Biochemist: The target is a DUF3887 domain-containing protein from Mesorhizobium: MATLEISSSERDRIERVLQAAISGSWKEFKPLPDEPFSSEKSMLDQFEDSSNRIRRAGANLEKSTGIELQEDGTRFILTKFNSNDGTSIILTLHSTDDSEFSIISIWNFFQGTGPQIVVQ

The starting design is a 71-residue minibinder: EEEEEEEEEEEEEELAEKIIDSLNDAFRKLLRENPNFLDPNDPEAAEVWPRIRVFLRLMSLFRSARRRLRQ

Modelled complex:
């Protein structure tokens, strides 16, 4: 019985995305995909919003990761970053394989749905 | 003639980009509406995943088509 796991390359890239967001540095974020963004303007907007939310949440982010394997062997890596303050950020990577030479692209990086504001 | 071909390729690339952007917008909305999509024990997550896969496949299709246009 085989269990799908993210590769070390995929894991490293996720961590680099998180570090760029913590730094608030588009300069660090922009070169992280191995392929161009579908829309640089859209991705810049997504990065700025996601980074601001991550920075407000601080270092207490928890990760949840899912893998969707495609028929051609490529995979999508869906990651949610959640914090106790209701921050929820979703990162979607596409990766060609599980080797260290995989081609990894970033498809989106955006606010997910966090907990509703608790009205007391 | 070469100028016309380059202009036509730019228009096709812009269309593909707009389609990809629209699919990405719809995909992001779907995930926002279903925050439990990564929970393997949630039956609502299981129900939404076929729709998630459709968007992933469509976005992959148009990104591959755009990649070929850029070559």
């Amino acid at each position: 019985m085989a269990t799908l796991e993210i590769s070390s390359s995929e894991r490293d890239r996720i961590e680099r995305v998180l570090q760029a967001a913590i730094s608030g540095s588009w300069k660090e974020f922009k070169p992280l995909p191995d392929e161009p963004f579908s829309s640089e303007k859209s991705m810049l907007d997504q990065f700025e919003d996601s980074s601001n939310r991550i920075r407000r949440a601080g270092a207490n982010l928890e990760k949840s990761t899912g893998i969707e394997l495609q028929e051609d062997g490529t995979r999508f890596i869906l990651t949610k970053f959640n914090s106790n303050d209701g921050t929820s950020i979703i990162l979607t990577l596409h990766s060609t394989d599980d080797s260290e030479f995989s081609i990894i692209s970033i498809w989106n990086f955006f606010q997910g749905t966090g907990p509703q504001i608790v009205v007391q | 003639e070469e100028e016309e071909e380059e202009e036509e390729e730019e228009e096709e690339e812009e269309l593909a980009e707009k389609i990809i952007d629209s699919l990405n917008d719809a995909f992001r909305k779907l995930l926002r509406e279903n925050p439990n999509f990564l929970d393997p024990n949630d039956p609502e997550a299981a129900e939404v995943w076929p729709r998630i896969r459709v968007f992933l496949r469509l976005m992959s299709l148009f990104r591959s088509a755009r990649r070929r246009l850029r070559q």

Where do they meet?

Structural biologist: The binder's two helices and connecting loop cover target strands bearing Phe76, Leu78, Ile90, Trp107 and Phe110, flanked by loops around Ser38 and Thr113. All structures and outcomes here are computed, with each effect judged from a modelled interface rather than measured.

Biochemist: What does p.Glu17Gln + p.Arg66Met + p.Arg67His do?

Structural biologist: Glu17, in the first helix, grazes target Ser38. In the second, Arg66 hydrogen-bonds to that serine's backbone and Arg67 pairs with target Glu35. Predicted binding improves, making this the baseline. Gln17 takes up a hydrogen bond to that backbone, while Met66 and His67 have no stable partner. An amide can donate where a carboxylate cannot, but no single mutation can be credited.

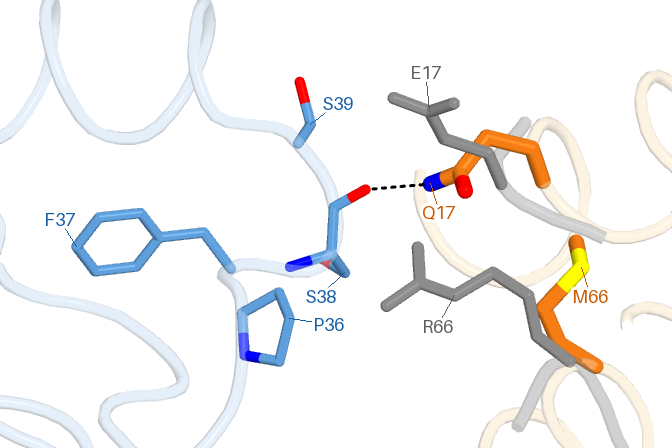
Mutations p.Glu17Gln + p.Arg66Met beside target Ser38 and Ser39, with old side chains gray, new ones orange and target residues blue. These views use one predicted model apiece and draw its polar contacts as dashes; the text goes by what most predictions agree on, which may be fewer bonds.

Biochemist: And p.Gln17Arg + p.Ile20Leu + p.Arg57Gln?

Structural biologist: Gln17 has that backbone bond, Ile20 brushes target Ser38, and Arg57 skims target Gln70 and Glu71. Predicted binding is unchanged. Arg17 loses the bond, suggesting it is dispensable, and the other two stay peripheral.

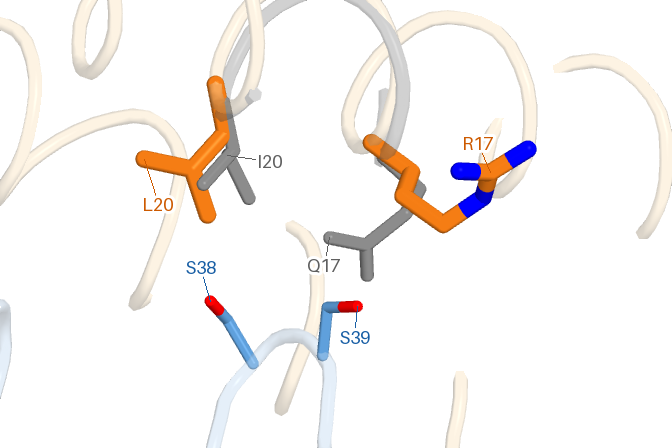
Mutations p.Gln17Arg + p.Ile20Leu near target Ser38 and Ser39.

Biochemist: How about p.Gln17Thr + p.Phe27His + p.Phe37Glu?

Structural biologist: Besides Gln17's bond, this involves Phe27, resting on target Asn108, and the binder loop's Phe37, on target Leu78 and Ile90. Predicted binding is greatly reduced. No reliable placement emerges, so new contacts are unknown; making both phenylalanines polar plausibly undermines hydrophobic packing.

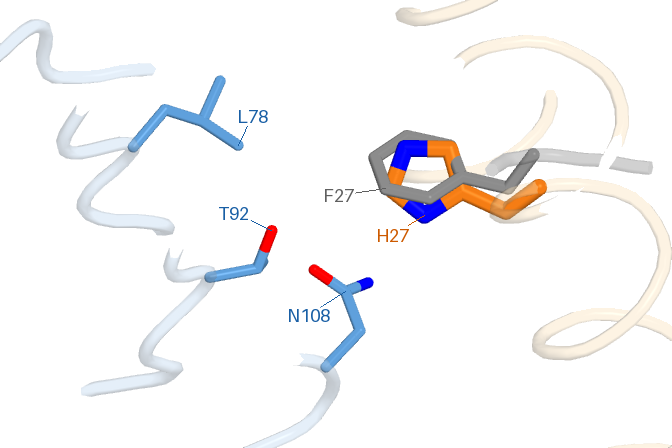
Mutation p.Phe27His with target Leu78, Thr92 and Asn108.

Biochemist: What about p.Pro35Gln + p.Leu38Ala + p.Arg63Ser?

Structural biologist: In the loop, Pro35 touches target Lys80 and Thr113, and Leu38 covers target Ser64, Thr65 and Leu78. Arg63 lies against target Trp107. Predicted binding drops sharply. Gln35 hydrogen-bonds to target Lys80, Ser88 and Gly112, and Ser63 still meets the tryptophan, but Ala38 reaches only Lys80. Lost leucine packing or proline rigidity may outweigh the new bonds.

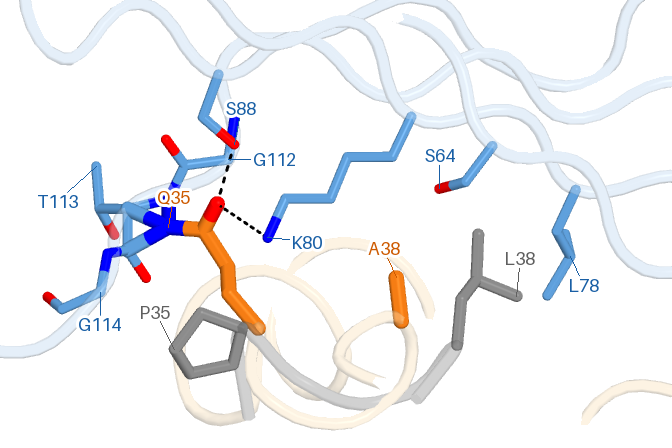
Mutations p.Pro35Gln + p.Leu38Ala near target Leu78, Lys80 and Ser88.

Biochemist: And p.Arg32Gln alone?

Structural biologist: Arg32, late in the first helix, contacts target Phe110 and Gln111, and its backbone bonds to target Thr113. Predicted binding is improved, and this becomes the baseline. Gln32 hydrogen-bonds to the target backbone at Gln111 and Thr113 and nestles along Gly112 to Gly114. A shorter amide that both donates and accepts probably suits this exposed backbone.

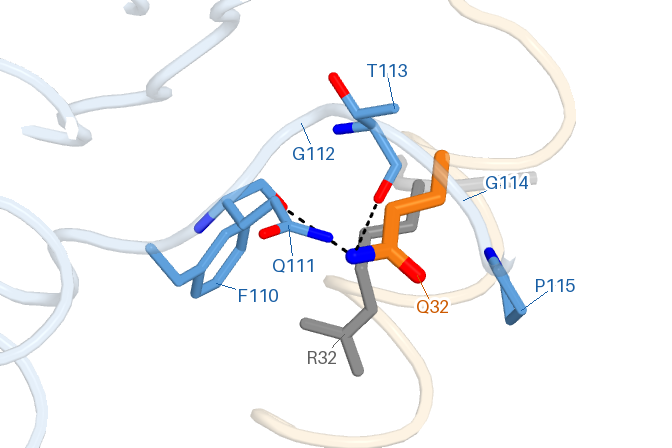
Mutation p.Arg32Gln beside target residues Phe110 to Pro115.

Biochemist: What happens with p.Arg28Gln + p.Glu33Arg + p.Ala45Arg?

Structural biologist: Arg28 leans on target Phe110; the other two have no lasting contact. Predicted binding stays level. Gln28 keeps the ring contact and bonds to target Gln111's backbone, while both new arginines remain unengaged, probably facing solvent.

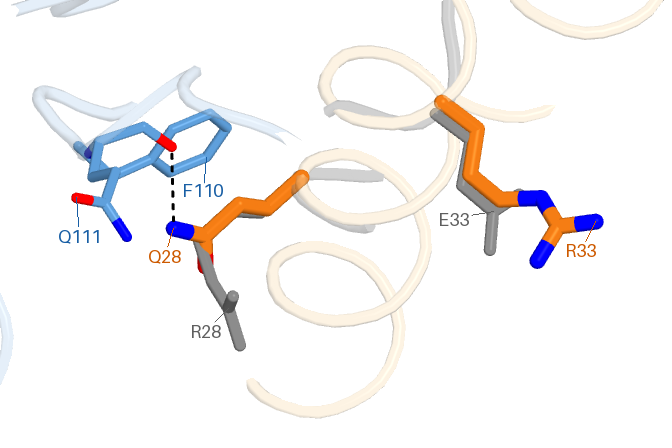
Mutations p.Arg28Gln + p.Glu33Arg with target Phe110 and Gln111.

Biochemist: And p.Arg28Gln + p.Ala45Arg + p.His67Arg?

Structural biologist: Arg28 starts on target Phe110, with Ala45 and His67 free. There is no real change in predicted binding. Gln28 holds the ring, Arg45 stays free, and Arg67 regains its salt bridge with target Glu35, apparently to little benefit.

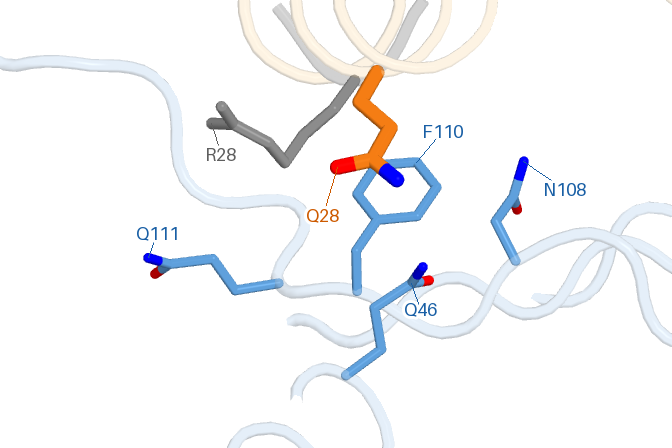
Mutation p.Arg28Gln near target Asn108, Phe110 and Gln111.

Biochemist: What of p.Ile20Leu + p.Gln32Met + p.Leu56Ile?

Structural biologist: Ile20 brushes target Ser38, Gln32 grips the Thr113 loop, and Leu56, in the second helix, sits on target Phe76. Predicted binding falls steeply. Leu20 and Ile56 keep similar contacts, while Met32 touches target Phe110 and Gly112 without hydrogen bonds. That loss is a likely cause, though branched Ile56 could contribute.

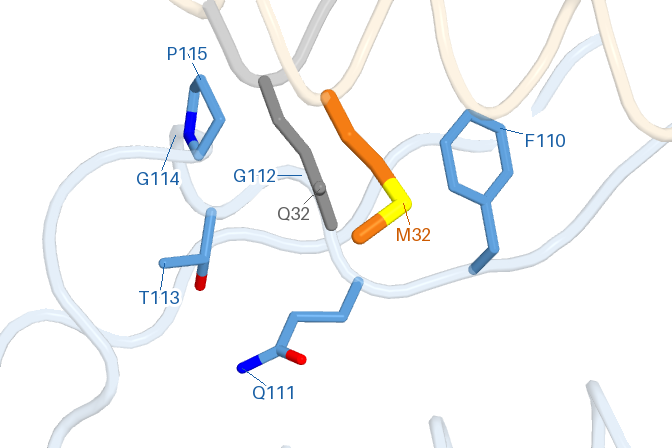
Mutation p.Gln32Met beside target residues Phe110 to Pro115.

Biochemist: And p.Arg28Gln by itself?

Structural biologist: Arg28 rests on target Phe110. Predicted binding is unchanged. Gln28 does the same, so the contact seems not to need a charge.

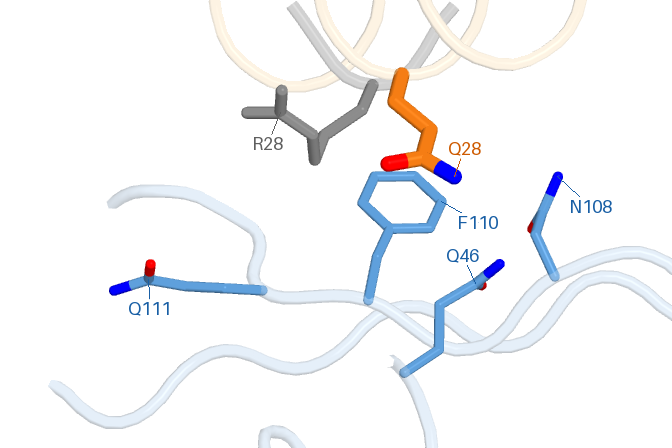
Mutation p.Arg28Gln with target Gln46, Asn108 and Phe110.

Biochemist: What does p.Arg70Tyr do?

Structural biologist: In this baseline Arg70, near the binder's end, hydrogen-bonds to target Ser38's backbone. The mutation reduces predicted binding. Tyr70 finds no stable partner, and the hydrogen bonds from Gln17 to target Ser38 and Gln32 to target Thr113 disappear. A rigid ring probably cannot mimic arginine's flexible reach.

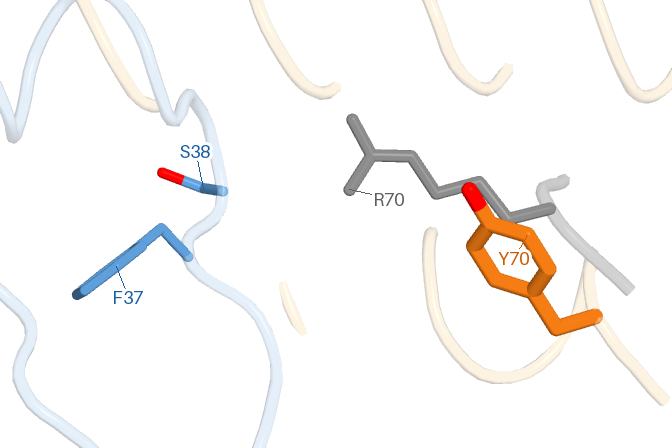
Mutation p.Arg70Tyr near target Phe37 and Ser38.

Biochemist: And p.Phe37Glu on its own?

Structural biologist: Binder Phe37 covers target Leu78 and Ile90. Predicted binding is greatly reduced. Glu37 leaves them and merely grazes target Lys80. A carboxylate is costly to bury against hydrocarbon, which could also explain the earlier mutant containing it.

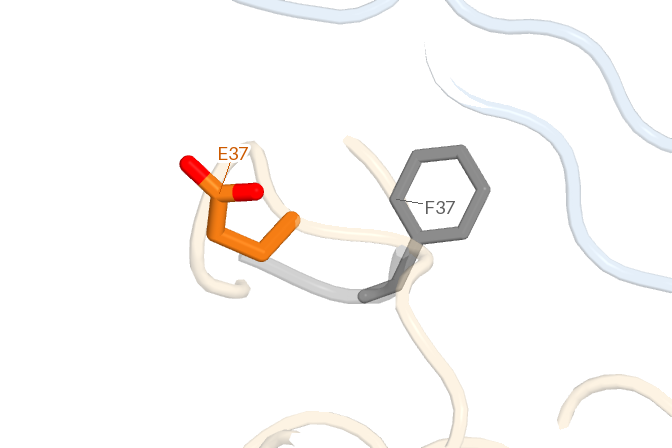
Mutation p.Phe37Glu, with the old binder overlaid on the new pose and no target residue close enough to draw.

Biochemist: How does p.Asp21Glu + p.Phe27Asn + p.Arg53Gly fare?

Structural biologist: Asp21 skims target Ser42, Phe27 lies against target Asn108 and Phe110, and Arg53 forms a salt bridge with target Glu68. Predicted binding suffers a large reduction. Glu21 is unengaged, and Asn27 and Gly53 hardly reach the target. Lost ring packing, the missing bridge and a glycine-loosened helix are all candidates.

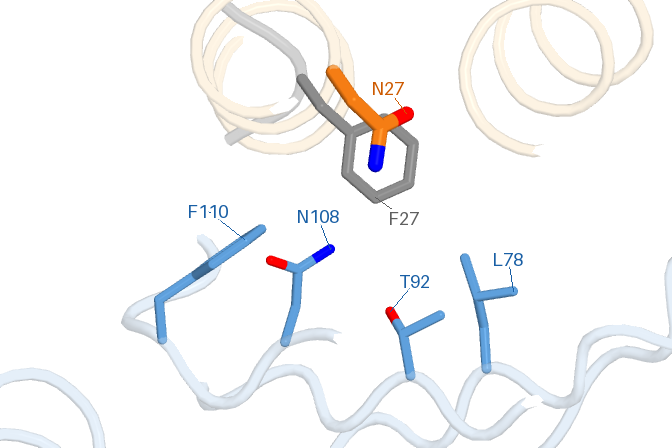
Mutation p.Phe27Asn near target Leu78, Asn108 and Phe110.

Biochemist: What about just p.His67Arg?

Structural biologist: His67 has no regular partner. Predicted binding holds steady. Arg67 only brushes target Glu35 here, suggesting that pairing is loose and optional.

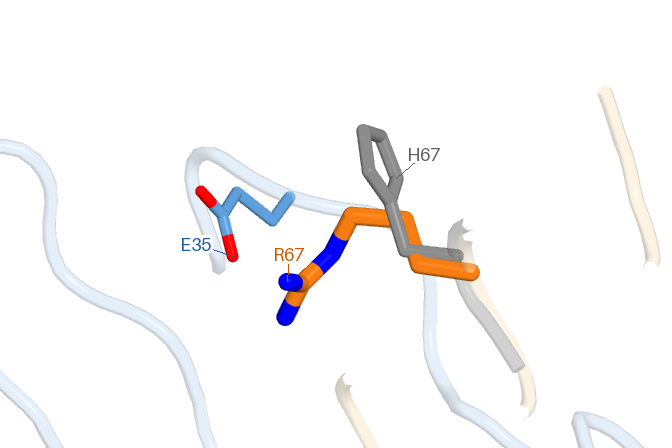
Mutation p.His67Arg with target Glu35.

Biochemist: And p.Gln17Met + p.Leu38Gln + p.Met59Phe?

Structural biologist: Gln17 contacts target Ser38 and Ser39, Leu38 covers target Ser64, Thr65 and Leu78, and Met59 meets target Trp107. Predicted binding is much reduced. Met17 keeps the packing without the hydrogen bond, Gln38 bonds to target Ser64 and Leu78's backbone, and Phe59 spans target Phe76 and Trp107. Polar bonds may substitute poorly for leucine's packing, or Phe59 may crowd its neighbours.

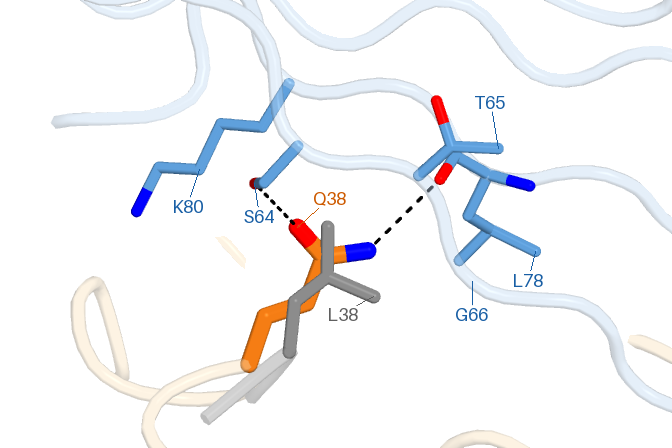
Mutation p.Leu38Gln near target Ser64, Thr65 and Leu78.

Biochemist: What happens with p.Asp21Tyr + p.Gln32Ala + p.Leu56Ser?

Structural biologist: Asp21 skims target Ser42, Gln32 holds the Thr113 loop, and Leu56 sits on target Phe76. Predicted binding declines sharply. Tyr21 is unengaged, Ala32 scarcely reaches target Gly112, and Ser56 stays by Phe76 while bonding to target Gln70. Losing the amide and shrinking the leucine could both matter.

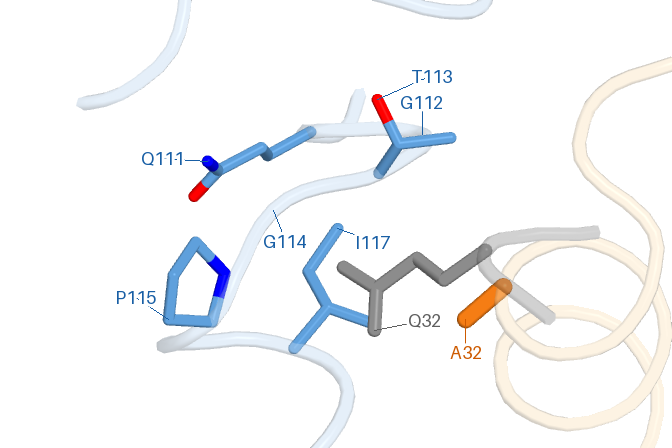
Mutation p.Gln32Ala beside target residues Gln111 to Pro115.

Biochemist: And p.Leu31Phe + p.Leu38Val + p.Arg63Met?

Structural biologist: Leu31 bridges target Ile90 and Phe110, Leu38 covers target Ser64, Thr65 and Leu78, and Arg63 lines target Trp107. Predicted binding is reduced. Phe31 trades target Phe110 for Lys80, Ser88 and Ile89, Val38 trades Leu78 for Lys80, and Met63 keeps Trp107 and adds Ser38. Shape seems to matter beyond hydrophobicity.

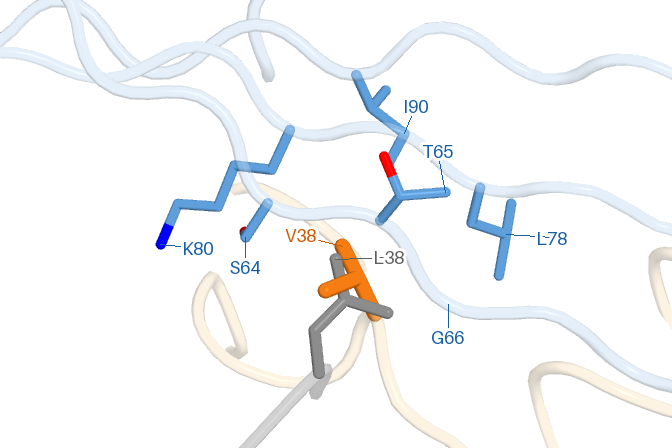
Mutation p.Leu38Val near target Ser64, Leu78 and Lys80.

Biochemist: What of p.Phe27Trp + p.Leu38Ile + p.Arg63Ala?

Structural biologist: Phe27 meets target Asn108 and Phe110, while Leu38 and Arg63 start as just described. The reduction in predicted binding is large. The binder shifts: Trp27 bonds to target Thr92, Ile38 leaves target Ser64 and Thr65 for Thr79 and Lys80, and Ala63 still touches Trp107. The bigger ring or altered branching may disturb the fit.

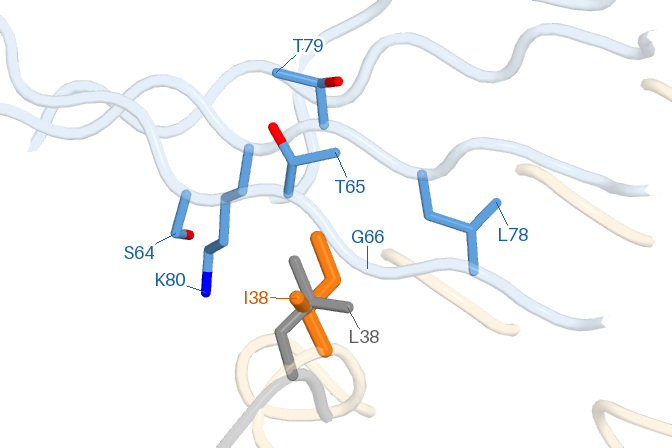
Mutation p.Leu38Ile near target Ser64, Leu78, Thr79 and Lys80.

Biochemist: And p.Ile20Met + p.Arg28Leu + p.Leu31Ile?

Structural biologist: Ile20 brushes target Ser38, Arg28 leans on target Phe110, and Leu31 spans target Ile90 and Phe110. Predicted binding is strongly reduced. Met20 is unengaged, Leu28 touches target Phe110 and Gly112, and Ile31 retains only Ile90. Losing leucine's reach at 31 may contribute, though these modest contact changes hardly explain the size.

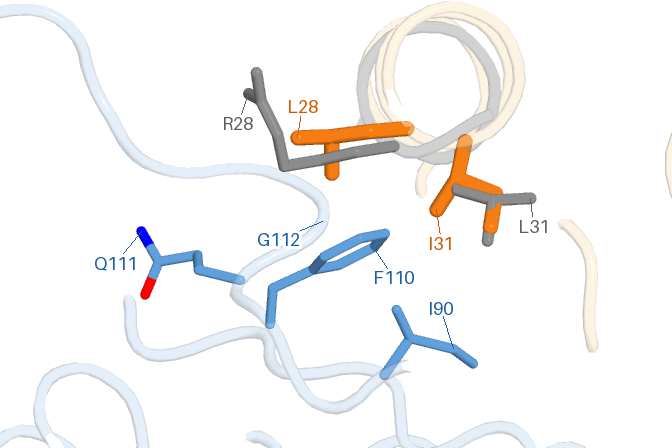
Mutations p.Arg28Leu + p.Leu31Ile near target Ile90 and Phe110.

Biochemist: Which design comes out best?

Structural biologist: The one carrying p.Glu17Gln + p.Arg32Gln + p.Arg66Met + p.Arg67His, with improved predicted binding over the start and a confidently modelled interface: EEEEEEEEEEEEEELAQKIIDSLNDAFRKLLQENPNFLDPNDPEAAEVWPRIRVFLRLMSLFRSAMHRLRQ

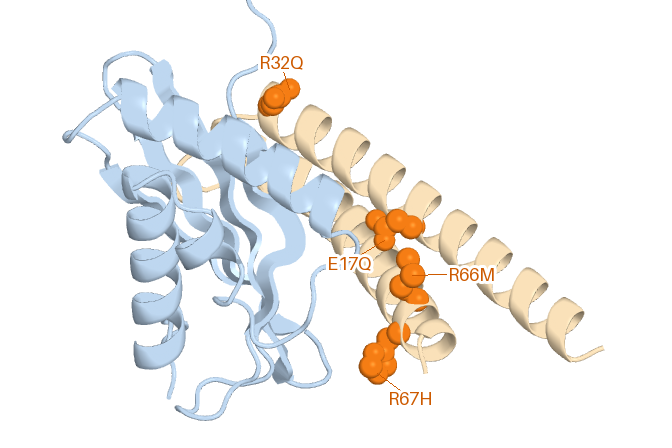
The final complex, with the target pale blue, the binder pale orange and side chains differing from the start as orange spheres.

Biochemist: So what does this target want?

Structural biologist: Single mutations give the clearest guidance. The predictions favor binder Phe37 over target Leu78 and Ile90, Gln32 against the backbone around target Thr113, and Arg70 reaching target Ser38. Grouped mutations suggest, less firmly, keeping Phe27, Leu31, Leu38 and Leu56 as fitted hydrophobic side chains, Arg53 opposite target Glu68, and Met59 and Arg63 along target Trp107. Position 28 accepts arginine or glutamine, and 67 histidine or arginine. The predictions argue against an acid at 37, tyrosine at 70, reshaping those leucines, and trading hydrophobic packing for extra hydrogen bonds.